# Designing a minibinder against a DUF2299 domain-containing protein

The target is a DUF2299 domain-containing protein from a Candidatus Bathyarchaeota archaeon.

Target sequence: MGSDSEEVKRLAELKARLHRKLEALREEAETIESIISIIDSILVTKSFKTAEVPRPTATPTVEAKPEEFMGQVFQLKASDGTLLARMYATDEEVRVVVEPDLNLYLSTPPFQSFLVNRILKAMEAKDRELVSSGQIPPERAFSFDVKVEGDVVKEIYVRNYRDKRRLRELRTSIRWTLEKMYEKQRI

Starting binder sequence: QLKFKNKKEAREFEAFLERMFDRAFRENPFEFPDDDDDEEDEYRFERFHDRVYNRAEEIFRRLNQ

Here is the predicted structure of the unmutated complex.
Amino acid sequence: MGSDSEEVKRLAELKARLHRKLEALREEAETIESIISIIDSILVTKSFKTAEVPRPTATPTVEAKPEEFMGQVFQLKASDGTLLARMYATDEEVRVVVEPDLNLYLSTPPFQSFLVNRILKAMEAKDRELVSSGQIPPERAFSFDVKVEGDVVKEIYVRNYRDKRRLRELRTSIRWTLEKMYEKQRI
Amino acid sequence: QLKFKNKKEAREFEAFLERMFDRAFRENPFEFPDDDDDEEDEYRFERFHDRVYNRAEEIFRRLNQ
Repeated sequence: MGSDSEEVKRLAELKARLHRKLEALREEAETIESIISIIDSILVTKSFKTAEVPRPTATPTVEAKPEEFMGQVFQLKASDGTLLARMYATDEEVRVVVEPDLNLYLSTPPFQSFLVNRILKAMEAKDRELVSSGQIPPERAFSFDVKVEGDVVKEIYVRNYRDKRRLRELRTSIRWTLEKMYEKQRI
Repeated sequence: QLKFKNKKEAREFEAFLERMFDRAFRENPFEFPDDDDDEEDEYRFERFHDRVYNRAEEIFRRLNQ
């Protein structure tokens, strides 16, 4: 119990200190790896010389009225309960009407980087491939429009989402995107 | 949580965030499964994208200090 007990206690304390240091080093390594990944991404971009940044198609084309709606209505809410938008979904179309009091700007992340470029454009690109291979006719291909007044997003309109999984993905991704935009614009 | 000082900073973060989502999609794309467990699937979706977003914020802040 004497010196053996004290030595075991000292070794346990050393082990605990080394574990904390190891964990801190692991966190730092993750950060550095992430930075390296970003630098690599920037180096690739400079090698290809990006000539233009694609502009979002901000032409509002949505004209349907919700008064005679025949489908499902989803309320898209932030985690604090704030209503962000109403989503009106039929079998083939989705209309998202953003709450006017929020004034969510088109330029607010992650609207462009995620919702437009990752979700909406990916569904559009998938369907272009299906049209090209003859699996669906062009009139059945996914398309979307964003209605903007000034810099403010007013509506998101989707045609030909074609299946339940896409509808669920649209609902979830739009709600998440609007919530993140809302968080960035709240003071 | 990152708040933007001006429109230029917001645009820079947006461009950075786009690269982060592009990388995340190539390395570990999220897809909704075909089963009917909607609550868990939506939760997993949001946590995945929260993780990417929060990592991007942290890195962007460190690179711009």

All structures and binding effects described here are computed predictions, not experimental measurements.

## 1. What does Phe16Gln do to the starting design?

Phe16Gln is strongly disfavored by the calculation. Phe16, in the binder's first helix, has no lasting contact with the target, yet with glutamine there the complex cannot be modelled reliably. The contacts do not explain this, though the ring may support the binder's own fold. The starting design remains the reference.

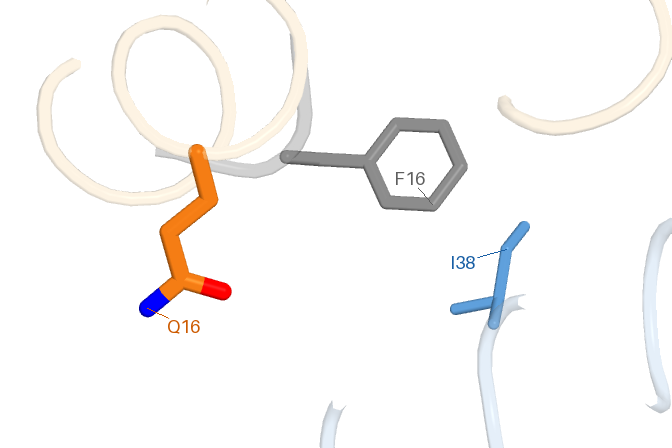
Phe16Gln laid onto the reference pose near target Ile38, with the old side chain gray, the new one orange and target residues blue. Only one of the repeated predictions is pictured each time, with dashes for its possible hydrogen bonds; the description keeps to bonds found in a majority of the models.

## 2. How does Arg55Asn affect the binder?

Predicted binding is essentially unchanged by Arg55Asn. The pose shifts, but neither side chain at this position in the binder's second helix engages the target consistently, so removing the positive charge probably costs little. The mutation is not kept.

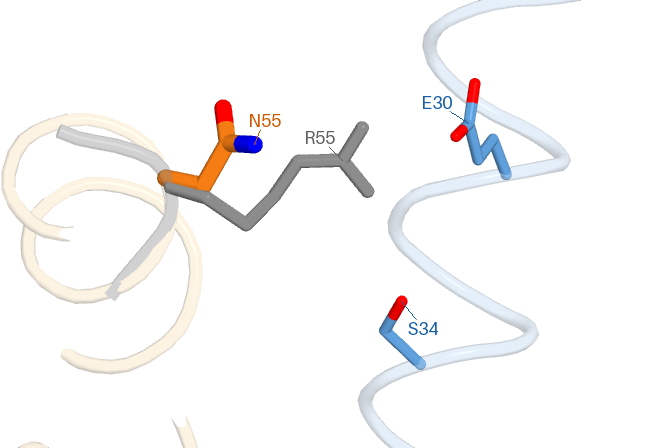
Arg55Asn with target Glu30 and Ser34.

## 3. What happens with Glu46Asp/Tyr53Asn?

Predicted affinity falls sharply with Glu46Asp/Tyr53Asn. In the binder's second helix, Glu46 forms a salt bridge with target Arg175 and lies against Trp176. Binder Tyr53 rests on target Pro110 and Trp176 and hydrogen-bonds to Lys184.

The variant has no dependable pose. Aspartate may be too short to make the same contacts, and asparagine lacks the ring's broad surface, but the two effects cannot be separated. The reference stands.

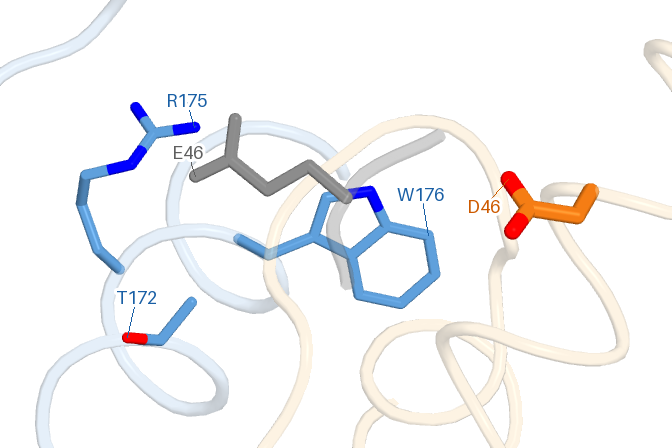
Glu46Asp laid onto the reference pose, with target Thr172, Arg175 and Trp176.

## 4. How does Asp34Pro/Tyr53Lys fare?

The calculation strongly disfavors Asp34Pro/Tyr53Lys, and it is dropped. Asp34, in the loop between the binder's helices, pairs with target Arg165; proline removes that charge and restricts the backbone. Lysine at binder position 53 replaces the ring on target Pro110 and Trp176 and could bring a positive charge near Lys184.

No convincing complex emerges. This variant and the third both lose Tyr53, which suggests that the ring matters, although neither tests it alone.

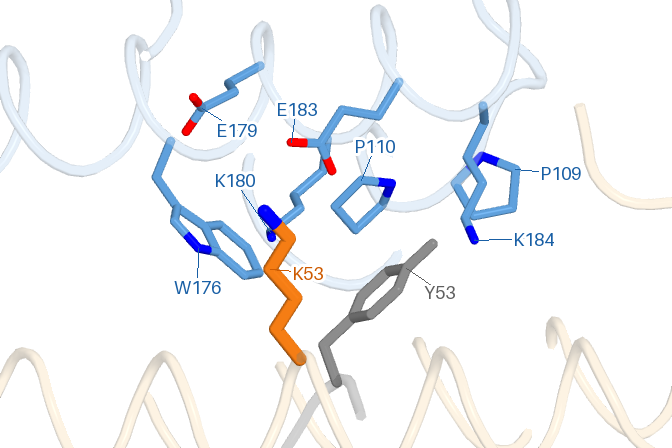
Tyr53Lys laid onto the reference pose, with target residues including Pro110, Trp176 and Lys184.

## 5. What is the effect of Gln1Glu?

Gln1Glu leaves predicted affinity about where it was. The binder's first residue only grazes target Glu183 and Lys184, and glutamate makes no persistent contact in the shifted pose. This end of the chain seems to contribute little through its side chain, and the reference keeps Gln1.

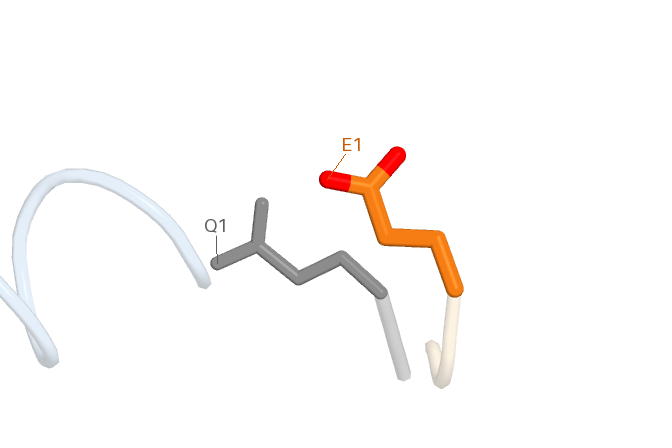
Gln1Glu with the old binder laid onto the new pose and no target residue close enough to draw.

## 6. What does Phe45Tyr/Asp50Ser change?

Predicted binding is improved by Phe45Tyr/Asp50Ser. Both positions lie in the binder's second helix. Phe45 sits against target Phe114, Thr172 and Ser173; tyrosine keeps these contacts and also packs against and hydrogen-bonds to Glu169. Binder Ser50 retains Asp50's hydrogen bond to target Trp176 but gives up its salt bridge to Lys180.

A ring with a polar tip plausibly suits a pocket with a polar rim. However, the pose shifts and the mutations arrive together, so neither can take the credit. This variant becomes the reference.

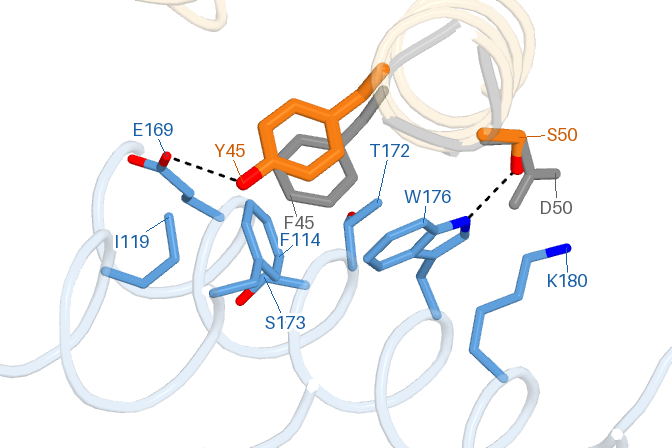
Phe45Tyr/Asp50Ser with the old binder laid onto the new pose, among target residues including Phe114, Glu169, Trp176 and Lys180.

## 7. How does the reference respond to Tyr43Phe/Leu63Met?

Tyr43Phe/Leu63Met makes no appreciable difference to predicted binding. In the binder's second helix, Tyr43 leans on target Arg55, whereas phenylalanine leans on target Pro56. Neither leucine nor methionine at binder position 63 holds a contact.

Elsewhere, the backbone of binder Asp36 gains a hydrogen bond to target Arg168, and binder Glu46 no longer sits near the like-charged target Glu179. These apparent benefits bring no net gain, so the pair is set aside.

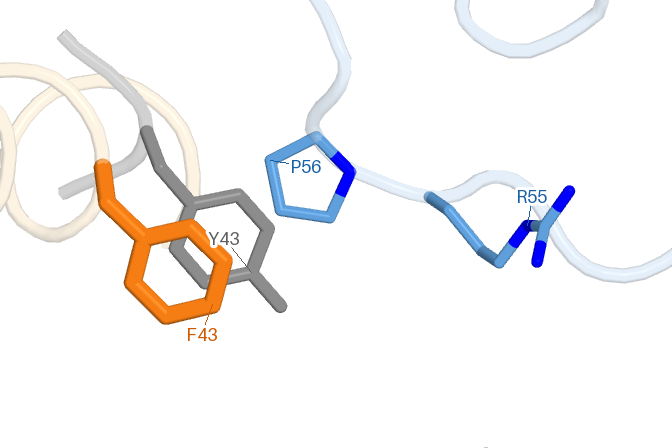
Tyr43Phe with target Arg55 and Pro56.

## 8. What follows from Leu63Ser?

With Leu63Ser, predicted affinity holds roughly level. The pose moves, but this position near the end of the binder's second helix has no stable target contact before or after. Its tolerance of both methionine and serine suggests a minor role in this reference, which keeps Leu63.

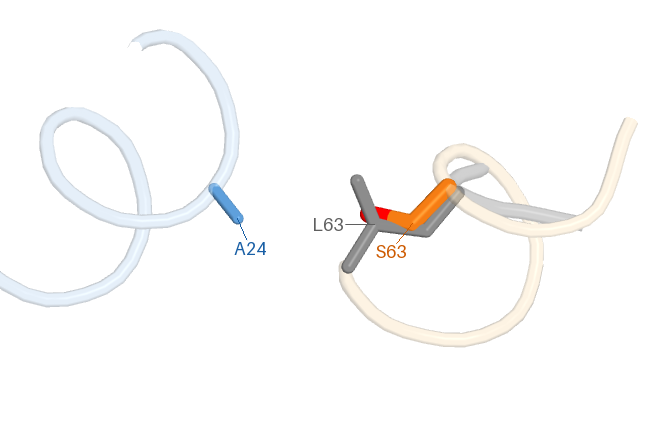
Leu63Ser with the old binder laid onto the new pose, near target Ala24.

## 9. What does the calculation make of Pro33Thr/Glu42Val?

Pro33Thr/Glu42Val is neither favored nor disfavored by the calculation. In the binder's loop, Pro33 only brushes target Arg165 and Arg168, while Thr33 hydrogen-bonds through its backbone to Arg168. In the binder's second helix, Glu42's salt bridge to target Arg171 gives way to a glancing contact between valine and Thr172.

The pose shifts, and binder Glu46 again moves clear of target Glu179. Gains and losses may cancel, or each may be small. Neither mutation is carried forward.

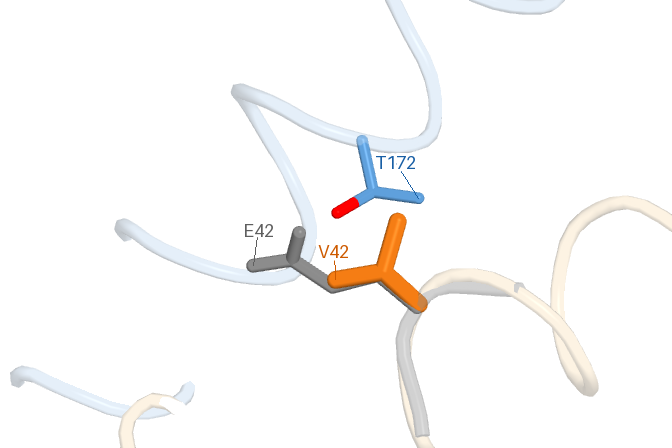
Glu42Val with the old binder laid onto the new pose, beside target Thr172.

## 10. What happens with Leu17Lys?

Leu17Lys greatly reduces predicted binding. Leu17, in the binder's first helix, nestles against target Pro110 and Ser113, and the lysine variant finds no reliable placement. The likely problem is burying a charge where a nonpolar side chain covers the proline ring. Leu17 stays.

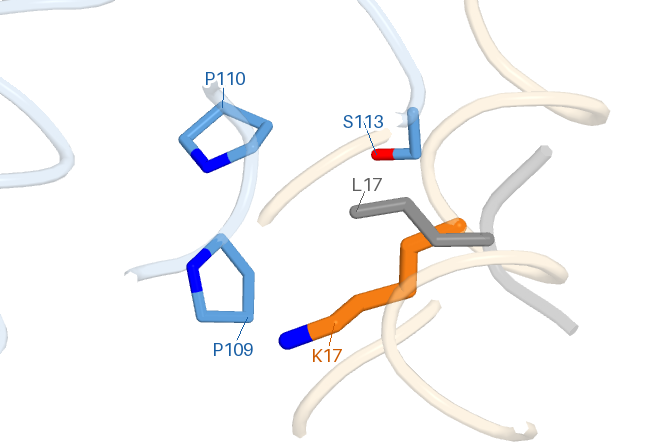
Leu17Lys laid onto the reference pose, with target Pro109, Pro110 and Ser113.

## 11. How does Glu14Arg fare?

Predicted affinity falls steeply with Glu14Arg. From the binder's first helix, Glu14 fits against target Pro109, Gln112 and Ser113, hydrogen-bonding to both the backbone and side chain of Ser113.

With arginine, the binding mode becomes uncertain. Its side chain is larger and donates hydrogen bonds where glutamate accepts them, so it probably cannot reproduce this close fit. The reference keeps Glu14.

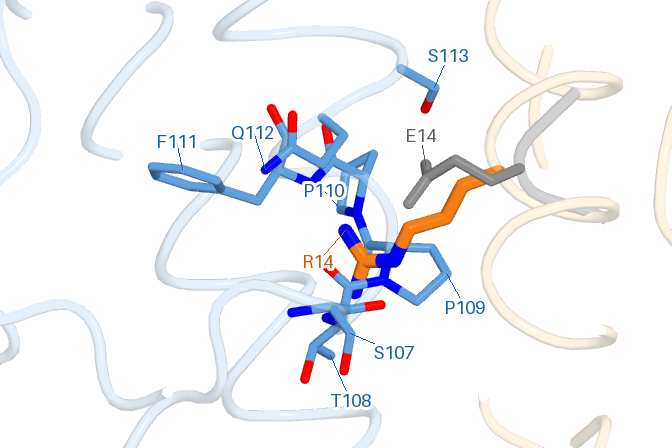
Glu14Arg laid onto the reference pose, with target residues Ser107 through Ser113.

## 12. What is the effect of Ala10Glu?

Ala10Glu is favored by the calculation. Ala10, in the binder's first helix, makes no regular contact with the target. The longer glutamate reaches a target loop, hydrogen-bonding to Ser107 and lying against Pro109.

The pose also shifts: binder Arg23, Phe48 and Ile59 now meet target Ile38, Thr31 and Ile39, respectively, and binder Glu46 is no longer close to target Glu179. The gain may reflect both the added reach and this wider resettling. This variant is the new reference.

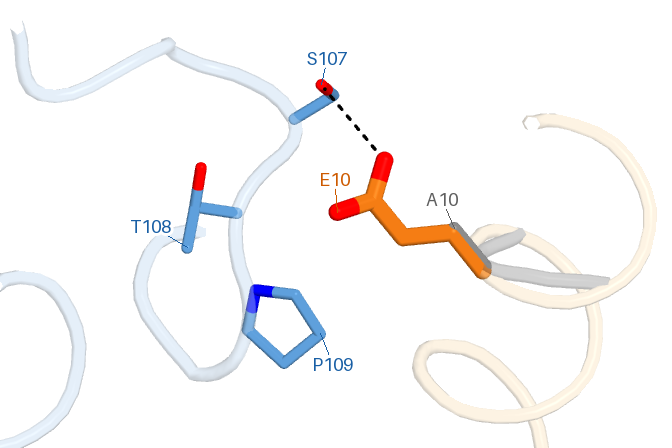
Ala10Glu with the old binder laid onto the new pose, beside target Ser107, Thr108 and Pro109.

## 13. What does Phe32Gln/Glu46Gln change?

Predicted binding is severely reduced by Phe32Gln/Glu46Gln. Phe32, in the binder's loop, spreads across target Arg168, Glu169 and Thr172, while its backbone hydrogen-bonds to Arg165. Binder Glu46 lies on target Thr172 and Trp176 and pairs with Arg175.

The variant, which lacks both the ring and the negative charge, yields no trustworthy pose and is discarded. Either loss could be responsible. As in the third variant, a large drop accompanies replacement of Glu46, but again alongside another mutation.

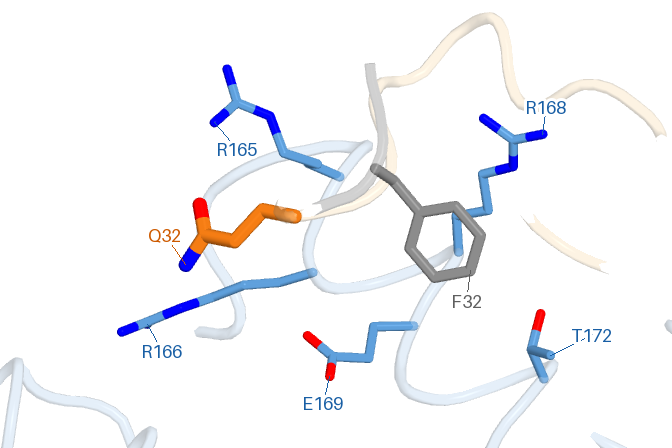
Phe32Gln laid onto the reference pose, with target residues including Arg165, Arg168, Glu169 and Thr172.

## 14. How does the reference respond to His49Leu?

Predicted affinity rises with His49Leu. Histidine and leucine at this position in the binder's second helix both contact target Phe114 and Trp176. Leucine plausibly suits these aromatic rings better because it has no polar atoms to bury.

As the pose shifts, binder Phe16 meets target Ile38, and binder Arg23 leaves Ile38 for a salt bridge with target Glu33. Less helpfully, binder Glu27 approaches target Glu30, binder Phe32 loses target Thr172, and binder Tyr45 loses target Phe114. The variant becomes the reference.

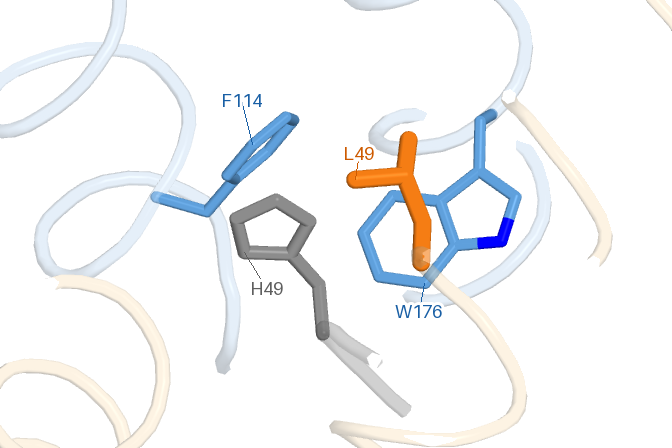
His49Leu with target Phe114 and Trp176.

## 15. What follows from Gln1Ser?

Gln1Ser leaves predicted binding much the same. In this reference, binder Gln1 hydrogen-bonds to the backbone of target Glu183, whereas serine only skims Lys184. The salt bridge between binder Arg23 and target Glu33 also disappears, suggesting that neither interaction is decisive. The mutation is not adopted.

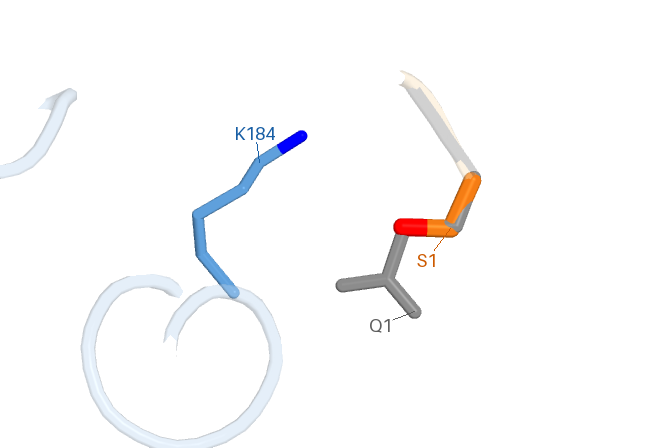
Gln1Ser with the old binder laid onto the new pose, near target Lys184.

## What does this target want from a binder?

The best design is variant 14, which carries Ala10Glu/Phe45Tyr/His49Leu/Asp50Ser. Its interface is modelled with confidence, and its predicted binding is far better than that of the starting design.

Final binder sequence: QLKFKNKKEEREFEAFLERMFDRAFRENPFEFPDDDDDEEDEYRYERFLSRVYNRAEEIFRRLNQ

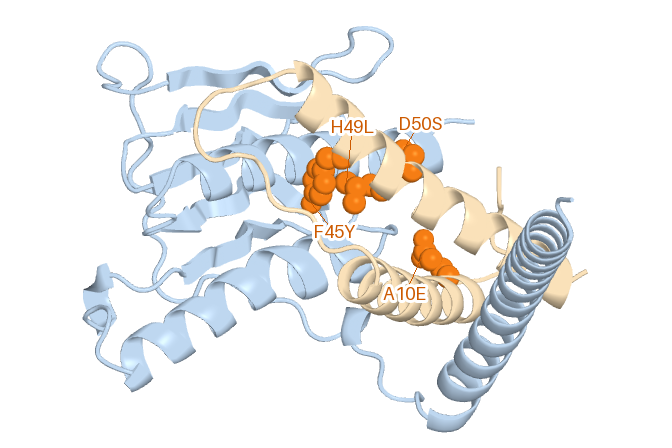
The final complex, with the target pale blue, the binder pale orange and side chains that differ from the start as orange spheres.

The predictions favor nonpolar cover for target Pro110, Phe114 and Trp176. Binder Leu17, Phe21, Leu49 and Tyr53 provide it, with Phe25 also on Phe114. Alongside, they favor binder Tyr45 and Ser50, tested only as a pair, which in the final model hydrogen-bond to target Ser173 and Trp176, respectively.

Around target Pro109 and Ser113, they favor glutamates at binder positions 10 and 14. Glu14 keeps its hydrogen bonds to Ser113, while Glu10 ends up contacting only Pro109.

The target's basic residues, including Arg165, Arg168, Arg171, Arg175 and Lys184, are met by binder acids such as Asp34, Glu42, Glu46 and Glu57, with binder Phe32 lying along Arg165 and Arg168. Not every salt bridge appears necessary: the variants replacing Glu42 or Asp50 show no drop in predicted binding.

The calculations argue against lysine at binder position 17, arginine at 14 and glutamine at 16, whose phenylalanine finally rests on target Ile38. Replacing binder Phe32, Asp34, Glu46 or Tyr53 also looks risky, though that evidence comes only from paired mutations. The changes tried at binder positions 1, 43, 55 and 63 offer little predicted gain or loss.